# A nanobody against a bacterial thioredoxin domain-containing protein

A phenylalanine, following directly on a glutamate and an aspartate in a helical stretch, was the most distinctive residue of this site. It placed an aromatic ring beside an acidic patch on the target, a bacterial thioredoxin domain-containing protein. The binder was a 113-residue nanobody (VHH). All structures and binding effects described here, however believable, were computed and not measured.

Target sequence: MFEGFKEVTDKDFYKAVMMNPKPSVVVFTDPNNPANEQIKPILEKYQKLYGDKIDFFYMDVTKNTSFEDFGIFNFPAILYFRDTMELDRHDFIPTEEMVEQAIKRLLRMV

Starting nanobody: QVQLQESGGGLVQPGGSLRLSCAASGTDLSEGLVGWYRQAPGKERELVASIRRKGIAYYAESVEGRFTISRDNVKNTLYLQMNSLKPEDTAMYYCRDFRGRSWGQGTQVTVSS

Co-folded model of the target and the binder:
Amino acid sequence: MFEGFKEVTDKDFYKAVMMNPKPSVVVFTDPNNPANEQIKPILEKYQKLYGDKIDFFYMDVTKNTSFEDFGIFNFPAILYFRDTMELDRHDFIPTEEMVEQAIKRLLRMV
Amino acid sequence: QVQLQESGGGLVQPGGSLRLSCAASGTDLSEGLVGWYRQAPGKERELVASIRRKGIAYYAESVEGRFTISRDNVKNTLYLQMNSLKPEDTAMYYCRDFRGRSWGQGTQVTVSS
């Protein structure tokens, strides 16, 4: 799906993401959505750069319902979590600059 | 506009109980993840309890067995029943609808030894 990302499902999302002491990035998408190819290179770049400081996850929205709890209606969607808080979201195709800004905020670099 | 109004806080002795309420308008608390956060002075805010659309509840380890989250869909109100309170539960408590980004003003809980 996304190289280096861990899959989360309804069974483990809350523990893996909401209770994670590390910041995390979660992609909610249908694996067959062709729009995934537009975000994949950007997100995999940042996984390689910061994967030791940020956990990167994806959720298959065709098999899970946890995304409904966050009011997500457009896919792919990227949500950014730190300390049980959503800091940012992109429920549209973001530019690389938008992703970088969200990542820097997760890491307290801005 | 979503509005969340917390109430029910106060001063209580260790071992005591309080019930917090969060009245909501502009949002239907039954349609998403809702919950309670707390923030003690000088500390980061932490999730205390949440309840999913389907009614499955989560509790932070520090409160499990002592706190109970519930939701009244008719009154559109979220509750936190807090039993066996400890001084470390002293904090400002906030309710939240996870579909939005708004916070209420909070309600103070103080547990004095």

Residues are numbered sequentially along each chain, without an antibody numbering scheme. Each trial changed the running best and was compared with it. The starting design had no reliably modelled position on the target.

## The CDR3 loop

Trial 1 was F98K, in the binder's CDR3, and my read of the prediction was a probable loss in affinity. A flat hydrophobic ring gave way to a flexible, positively charged chain. Neither version settled on the target, so no contacts could explain the difference, and the starting design remained the running best.

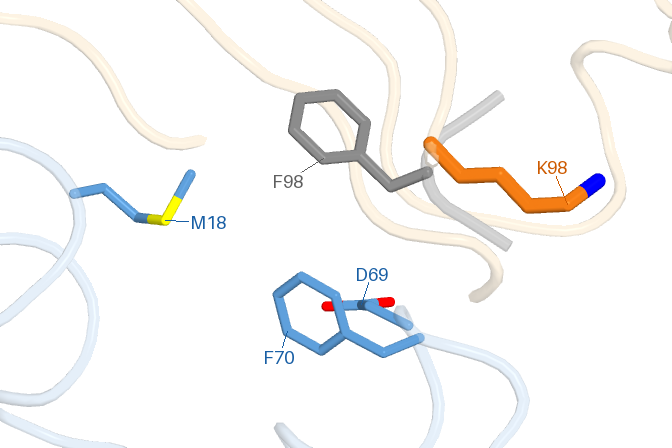
F98K near target M18, D69 and F70, with the old side chain in gray, the new one in orange and the target's residues in blue. In every panel, a dashed line is a polar contact in that particular model; the description keeps to bonds found in a majority of the models.

Trial 2 made R99G at the next CDR3 position, and our model suggested that it hindered recognition of the target. Glycine removed a long, charged side chain and allowed the backbone more freedom. A floppier loop was one possible cause, but the binder could not be placed reliably before or after. The mutation was dropped.

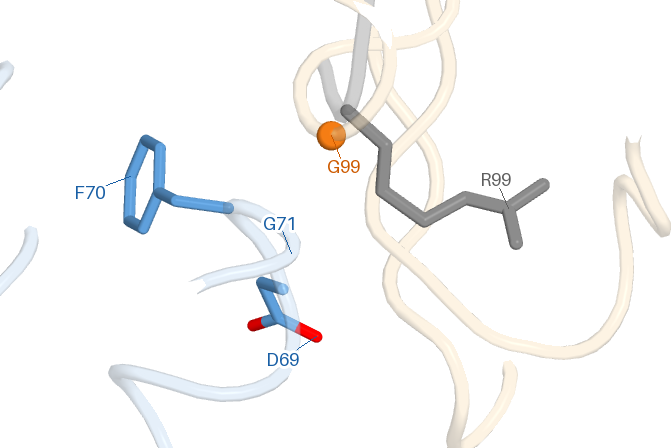
R99G near target D69, F70 and G71.

Trial 3 tested F98H, with which the binder was predicted to hold the target about as well as before. This variant did take up a defined position. H98 rested against target F70, formed a hydrogen bond to target R89 and paired its backbone with that of target E86. Histidine's polar ring can both pack and hydrogen bond, yet these contacts brought no overall advantage, and F98 stayed.

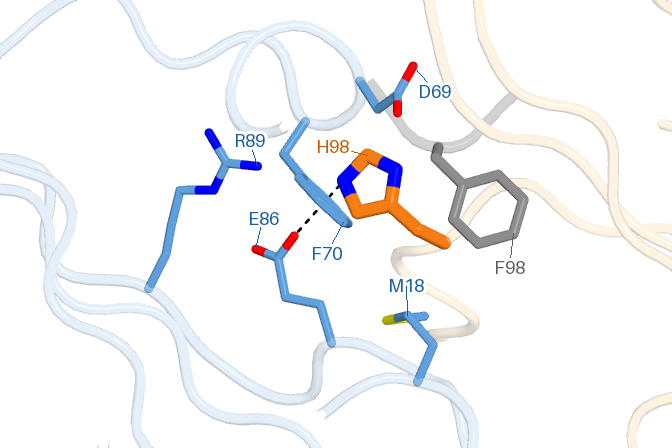
F98H with target M18, D69, F70, E86 and R89.

## CDR1 and the base of CDR3

Trial 4 was L33I, in CDR1, which I read as a probable drop in predicted affinity. Isoleucine is as large and as hydrophobic as leucine, but it branches closer to the backbone. That shape may have suited the position less well, though neither design gave a dependable complex in which to check. Leucine was retained.

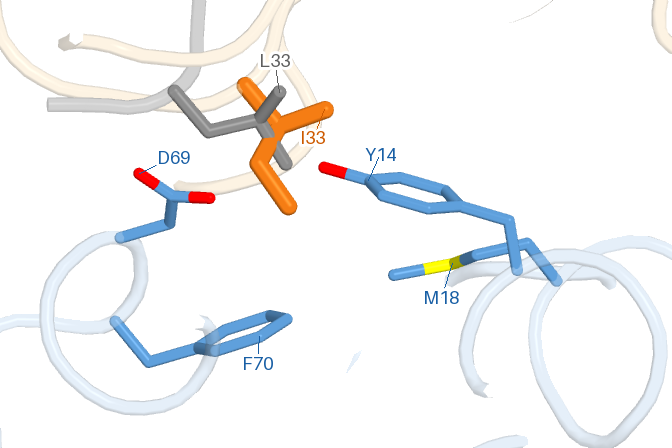
L33I near target Y14, M18, D69 and F70.

Trial 5 made R96K at the base of CDR3, and the model suggested that it enhanced recognition. The binder now had a defined place on the target, although K96 itself made no consistent contact there. Lysine keeps the positive charge while shedding arginine's broad guanidinium group, so the effect may have been indirect, perhaps through the way CDR3 sat against the rest of the nanobody. R96K entered the running best.

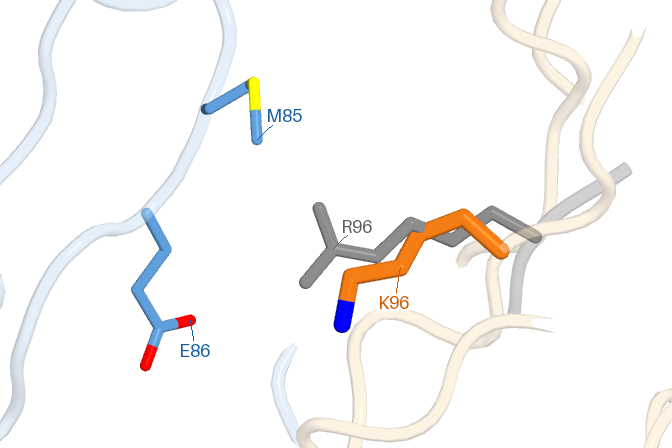
R96K with target M85 and E86.

Trial 6 tested L33F in CDR1, and the binder was predicted to bind far less avidly. In the running best, L33 lay against target Y14, D69 and F70, and its backbone was hydrogen bonded to that of D69. With phenylalanine, the model could no longer place the binder with confidence. A wide, rigid ring probably fitted poorly between the target's own aromatic residues while the backbones stayed so close. The mutation was discarded.

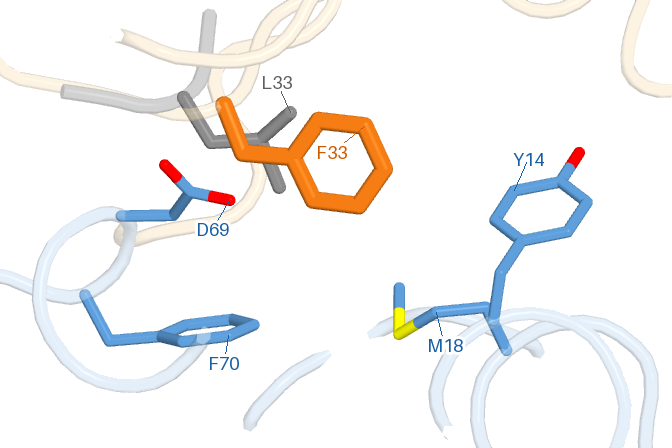
L33F with target Y14, M18, D69 and F70.

## CDR3 and the surface around target F70

Trial 7 was R99Y, in CDR3, and my reading of the model was a large gain in affinity. R99 had leaned on target F70 and G71. Y99 lay against G71 and F73, and it formed a main-chain hydrogen bond with target D69. A glycine leaves room for a flat ring to approach, and F73 offered an aromatic neighbor, which plausibly explained the preference for tyrosine.

The rest of the interface adjusted too. The backbone of binder L33 gained a further hydrogen bond to D69, and framework residue Y37 gained one to target T84, while binder R52 lost its salt bridge with D69. R99Y was carried forward alongside R96K.

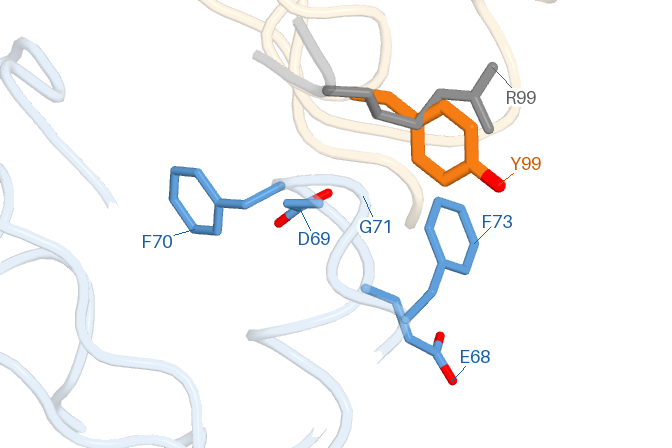
R99Y with target E68, D69, F70, G71 and F73.

Trial 8 made F98Y in the same loop, and our model indicated that it greatly hindered recognition. F98 had been nestled against target M18 and F70. Y98 kept F70, exchanged M18 for E86 and made a hydrogen bond to the backbone of target T84. New salt bridges joined binder R52 to target D69 and binder R101 to target D91.

However, the hydrogen bonds gained in trial 7 disappeared: those from L33 and Y99 to D69, and from Y37 to T84. Accommodating the added hydroxyl seemed to shift the binder into an arrangement that the new salt bridges could not make up for. F98 was kept.

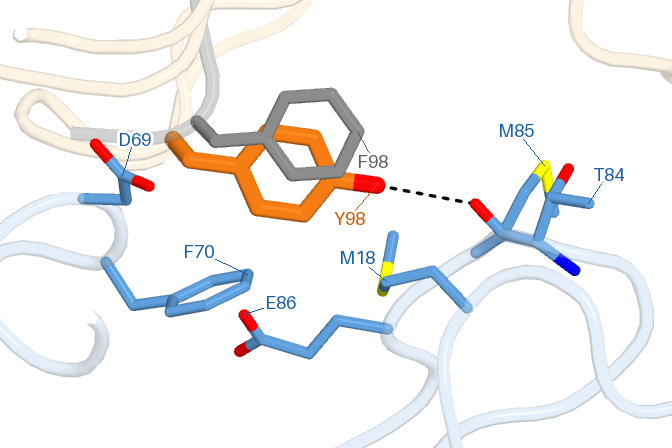
F98Y with target M18, D69, F70, T84, M85 and E86.

## CDR1 beside target D69

Trial 9 tested G32S in CDR1, and the binder was expected to bind much less avidly. G32 had only grazed target E68 and D69, yet the serine variant had no trustworthy bound position. Glycine takes up minimal space and permits backbone angles that other residues resist. Either property could have helped neighboring L33 reach D69, and the running best kept its glycine.

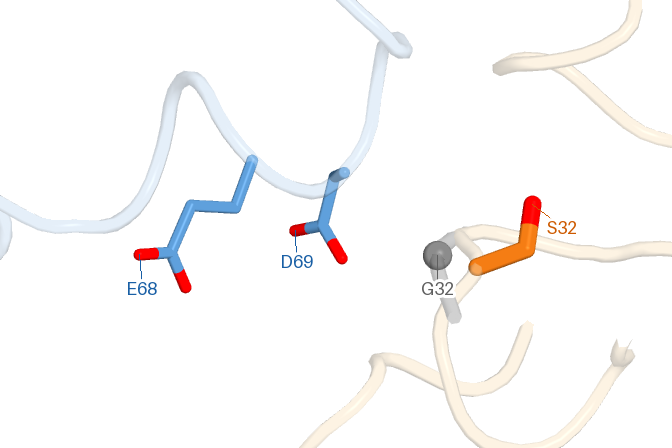
G32S beside target E68 and D69, with the variant laid onto the earlier design's pose.

Trial 10 was L33M, one residue along, which I took as a probable gain in predicted affinity. M33 touched the same target residues as leucine, Y14, D69 and F70, and preserved the backbone hydrogen bonding to D69. The contacts alone therefore did not explain the gain. An unbranched, flexible chain may have followed this surface more closely, which would also fit the poorer results with isoleucine and phenylalanine. L33M joined R96K and R99Y in the running best.

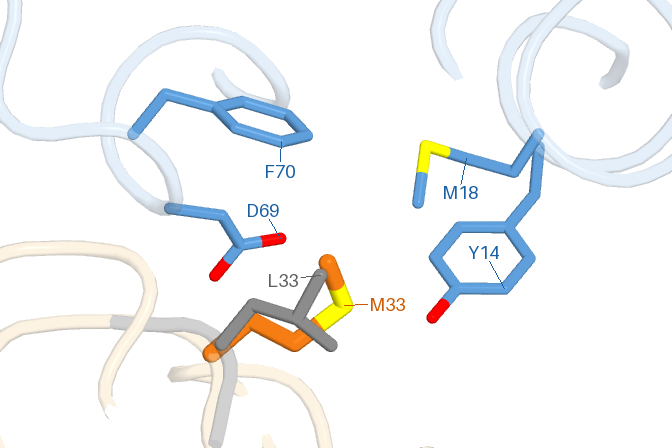
L33M with target Y14, M18, D69 and F70.

## CDR3 and CDR2 along the target's helices

Trial 11 made Y99G in CDR3, and the model pointed to weaker recognition. G99 merely brushed target D69, F70 and G71. The packing against F73 and the main-chain bond to D69 were gone, and binder M33 also lost a hydrogen bond from its backbone to D69. This suggested that the tyrosine ring steadied the nearby backbone as well as covering target surface. Y99 stayed.

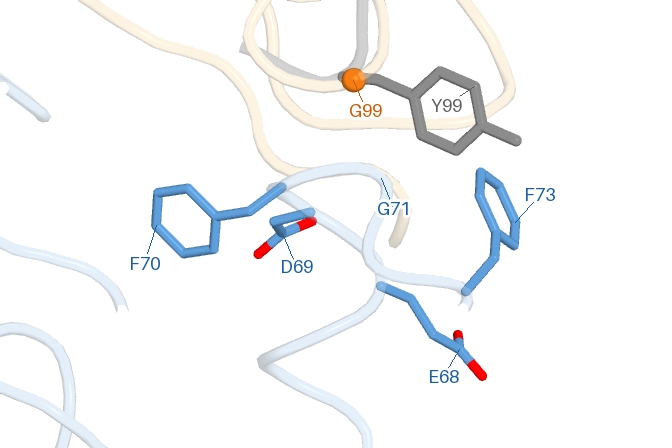
Y99G with target E68, D69, F70, G71 and F73.

Trial 12 tested R52M in CDR2, and the binder was predicted to bind much as before. R52 had rested on target Y14, and M52 did the same while also touching D69. The arginine's salt bridge was already absent from the running best, so its long aliphatic stem may have been the useful part, and methionine could supply that. With no clear benefit, the mutation was not adopted.

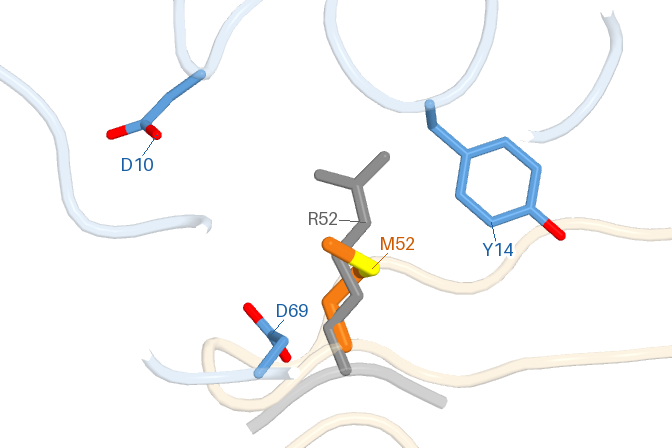
R52M with target D10, Y14 and D69.

Trial 13 was F98Y, now in the design carrying M33, and my read of the prediction was a large loss in affinity. Both phenylalanine and tyrosine sat against target F70, so the contacts offered no explanation this time. The agreement with trial 8 suggested that a hydroxyl was poorly tolerated at the tip of this ring. The running best was unchanged.

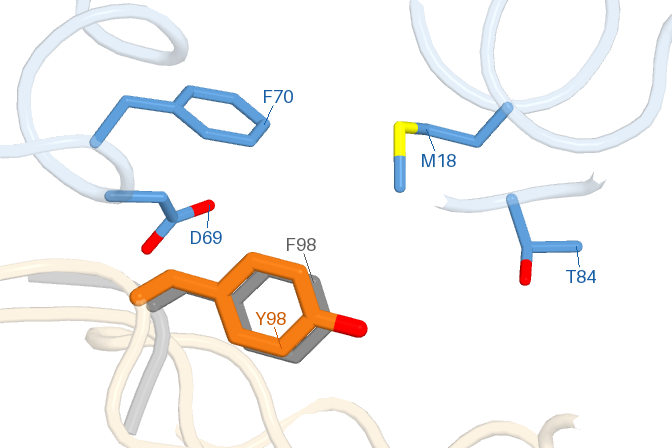
F98Y with target M18, D69, F70 and T84.

Trial 14 made F98M at the same CDR3 position, and our model suggested that it severely impaired recognition. F98 had been in contact with target F70, whereas the methionine variant could not be positioned reliably. Hydrophobic character alone was apparently not enough, and the flat, rigid shape of the ring probably mattered. The mutation was rejected.

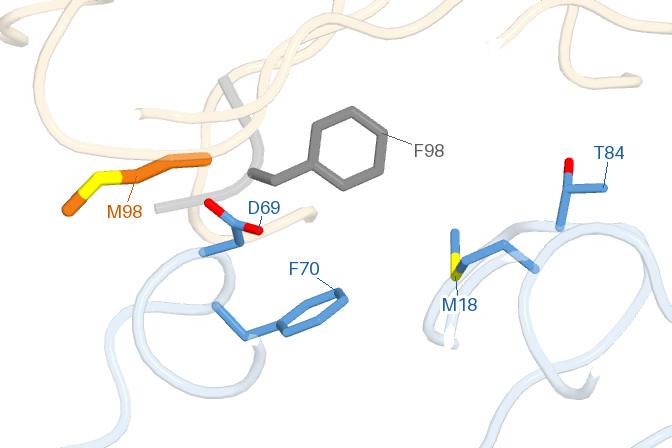
F98M with target M18, D69, F70 and T84.

Trial 15 tested R53A in CDR2, with which the binder was expected to bind less avidly. Alanine kept the hydrogen bond from its backbone to target D69 but could not replace the salt bridge between R53 and target E68. Elsewhere, binder L47 came to rest on target Y14, and binder R52 found a hydrogen bond to target T65. Meanwhile, binder M33, Y37 and Y58 lost their contacts with target F70, T84 and M19, respectively. The charge pair likely helped to hold the binder's orientation, and R53 was retained.

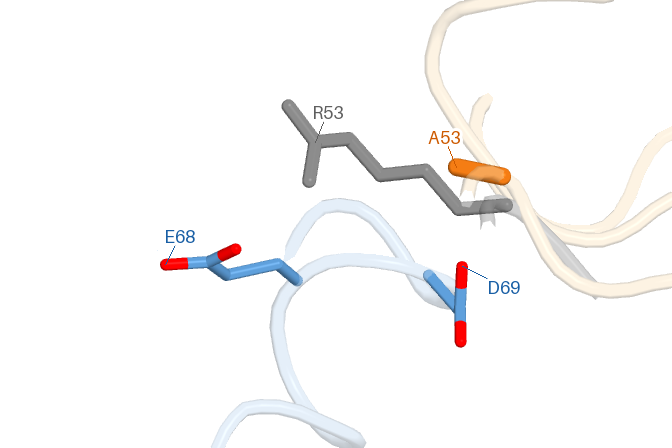
R53A with target E68 and D69.

Trial 16 was F98H, in CDR3, which I read as a steep fall in predicted affinity. Phenylalanine had packed against target F70, but with histidine no dependable complex emerged. The same mutation had been roughly neutral in trial 3, when the design it was compared with had no defined interface to lose. Once that interface had formed, a smaller, more polar ring seemed a poor substitute. F98 was kept.

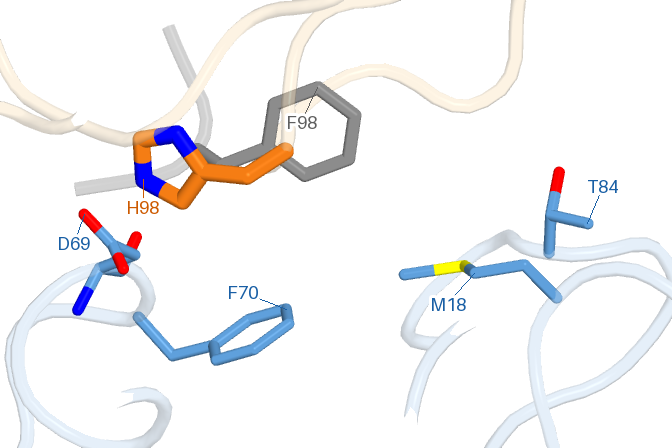
F98H with target M18, D69, F70 and T84.

## The interface as a whole

The best design overall carried L33M+R96K+R99Y. It was predicted to bind far better than the starting nanobody, and its interface was modelled with confidence.

Final nanobody: QVQLQESGGGLVQPGGSLRLSCAASGTDLSEGMVGWYRQAPGKERELVASIRRKGIAYYAESVEGRFTISRDNVKNTLYLQMNSLKPEDTAMYYCKDFYGRSWGQGTQVTVSS

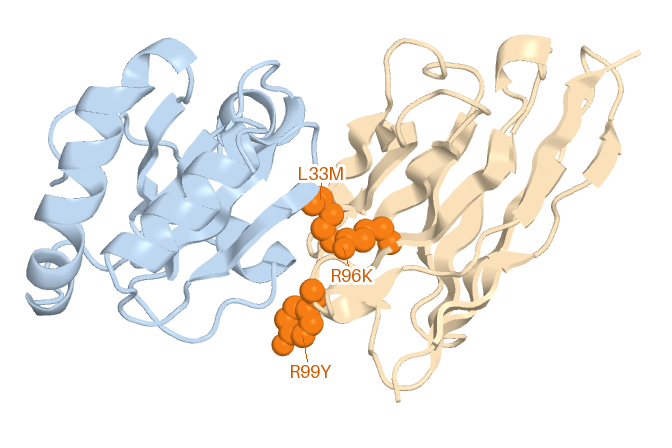
The whole final complex, with the target in pale blue, the binder in pale orange and the side chains that differ from the start as orange spheres.

The predictions favored a binder built around target D69 and F70. D69 took hydrogen bonds from the backbone at binder positions 33, 53 and 99, and the neighboring side chains appeared to support that close approach. Position 33 did best with flexible, hydrophobic methionine against target Y14 and F70. Position 98 favored phenylalanine against F70, and position 99 favored tyrosine across G71 and F73. Arginine at 53 complemented target E68. Lysine was preferred to arginine at 96 despite making no lasting contact, while position 52 accepted either arginine or methionine against Y14.

Around this core lay contacts whose binder residues were never mutated, so their importance remained uncertain. In CDR2, K54 hydrogen bonded to target T65, and Y58 covered target Y14 and M19. Framework residues Y37, L47 and W103 met target T84 and M85. Binder E44 formed a salt bridge with target R108 but sat near the like-charged D83, and binder R101 lay against the similarly positive target R89.

The predictions argued against serine in place of glycine at 32, isoleucine or phenylalanine at 33, alanine at 53 and glycine at 99. At 98, nothing tried improved on phenylalanine, and tyrosine, methionine and histidine were all strongly disfavored once the interface had formed. Overall, the modelled target favored well-fitted nonpolar and aromatic side chains around F70, a positive charge facing E68 and an undisturbed backbone beside D69.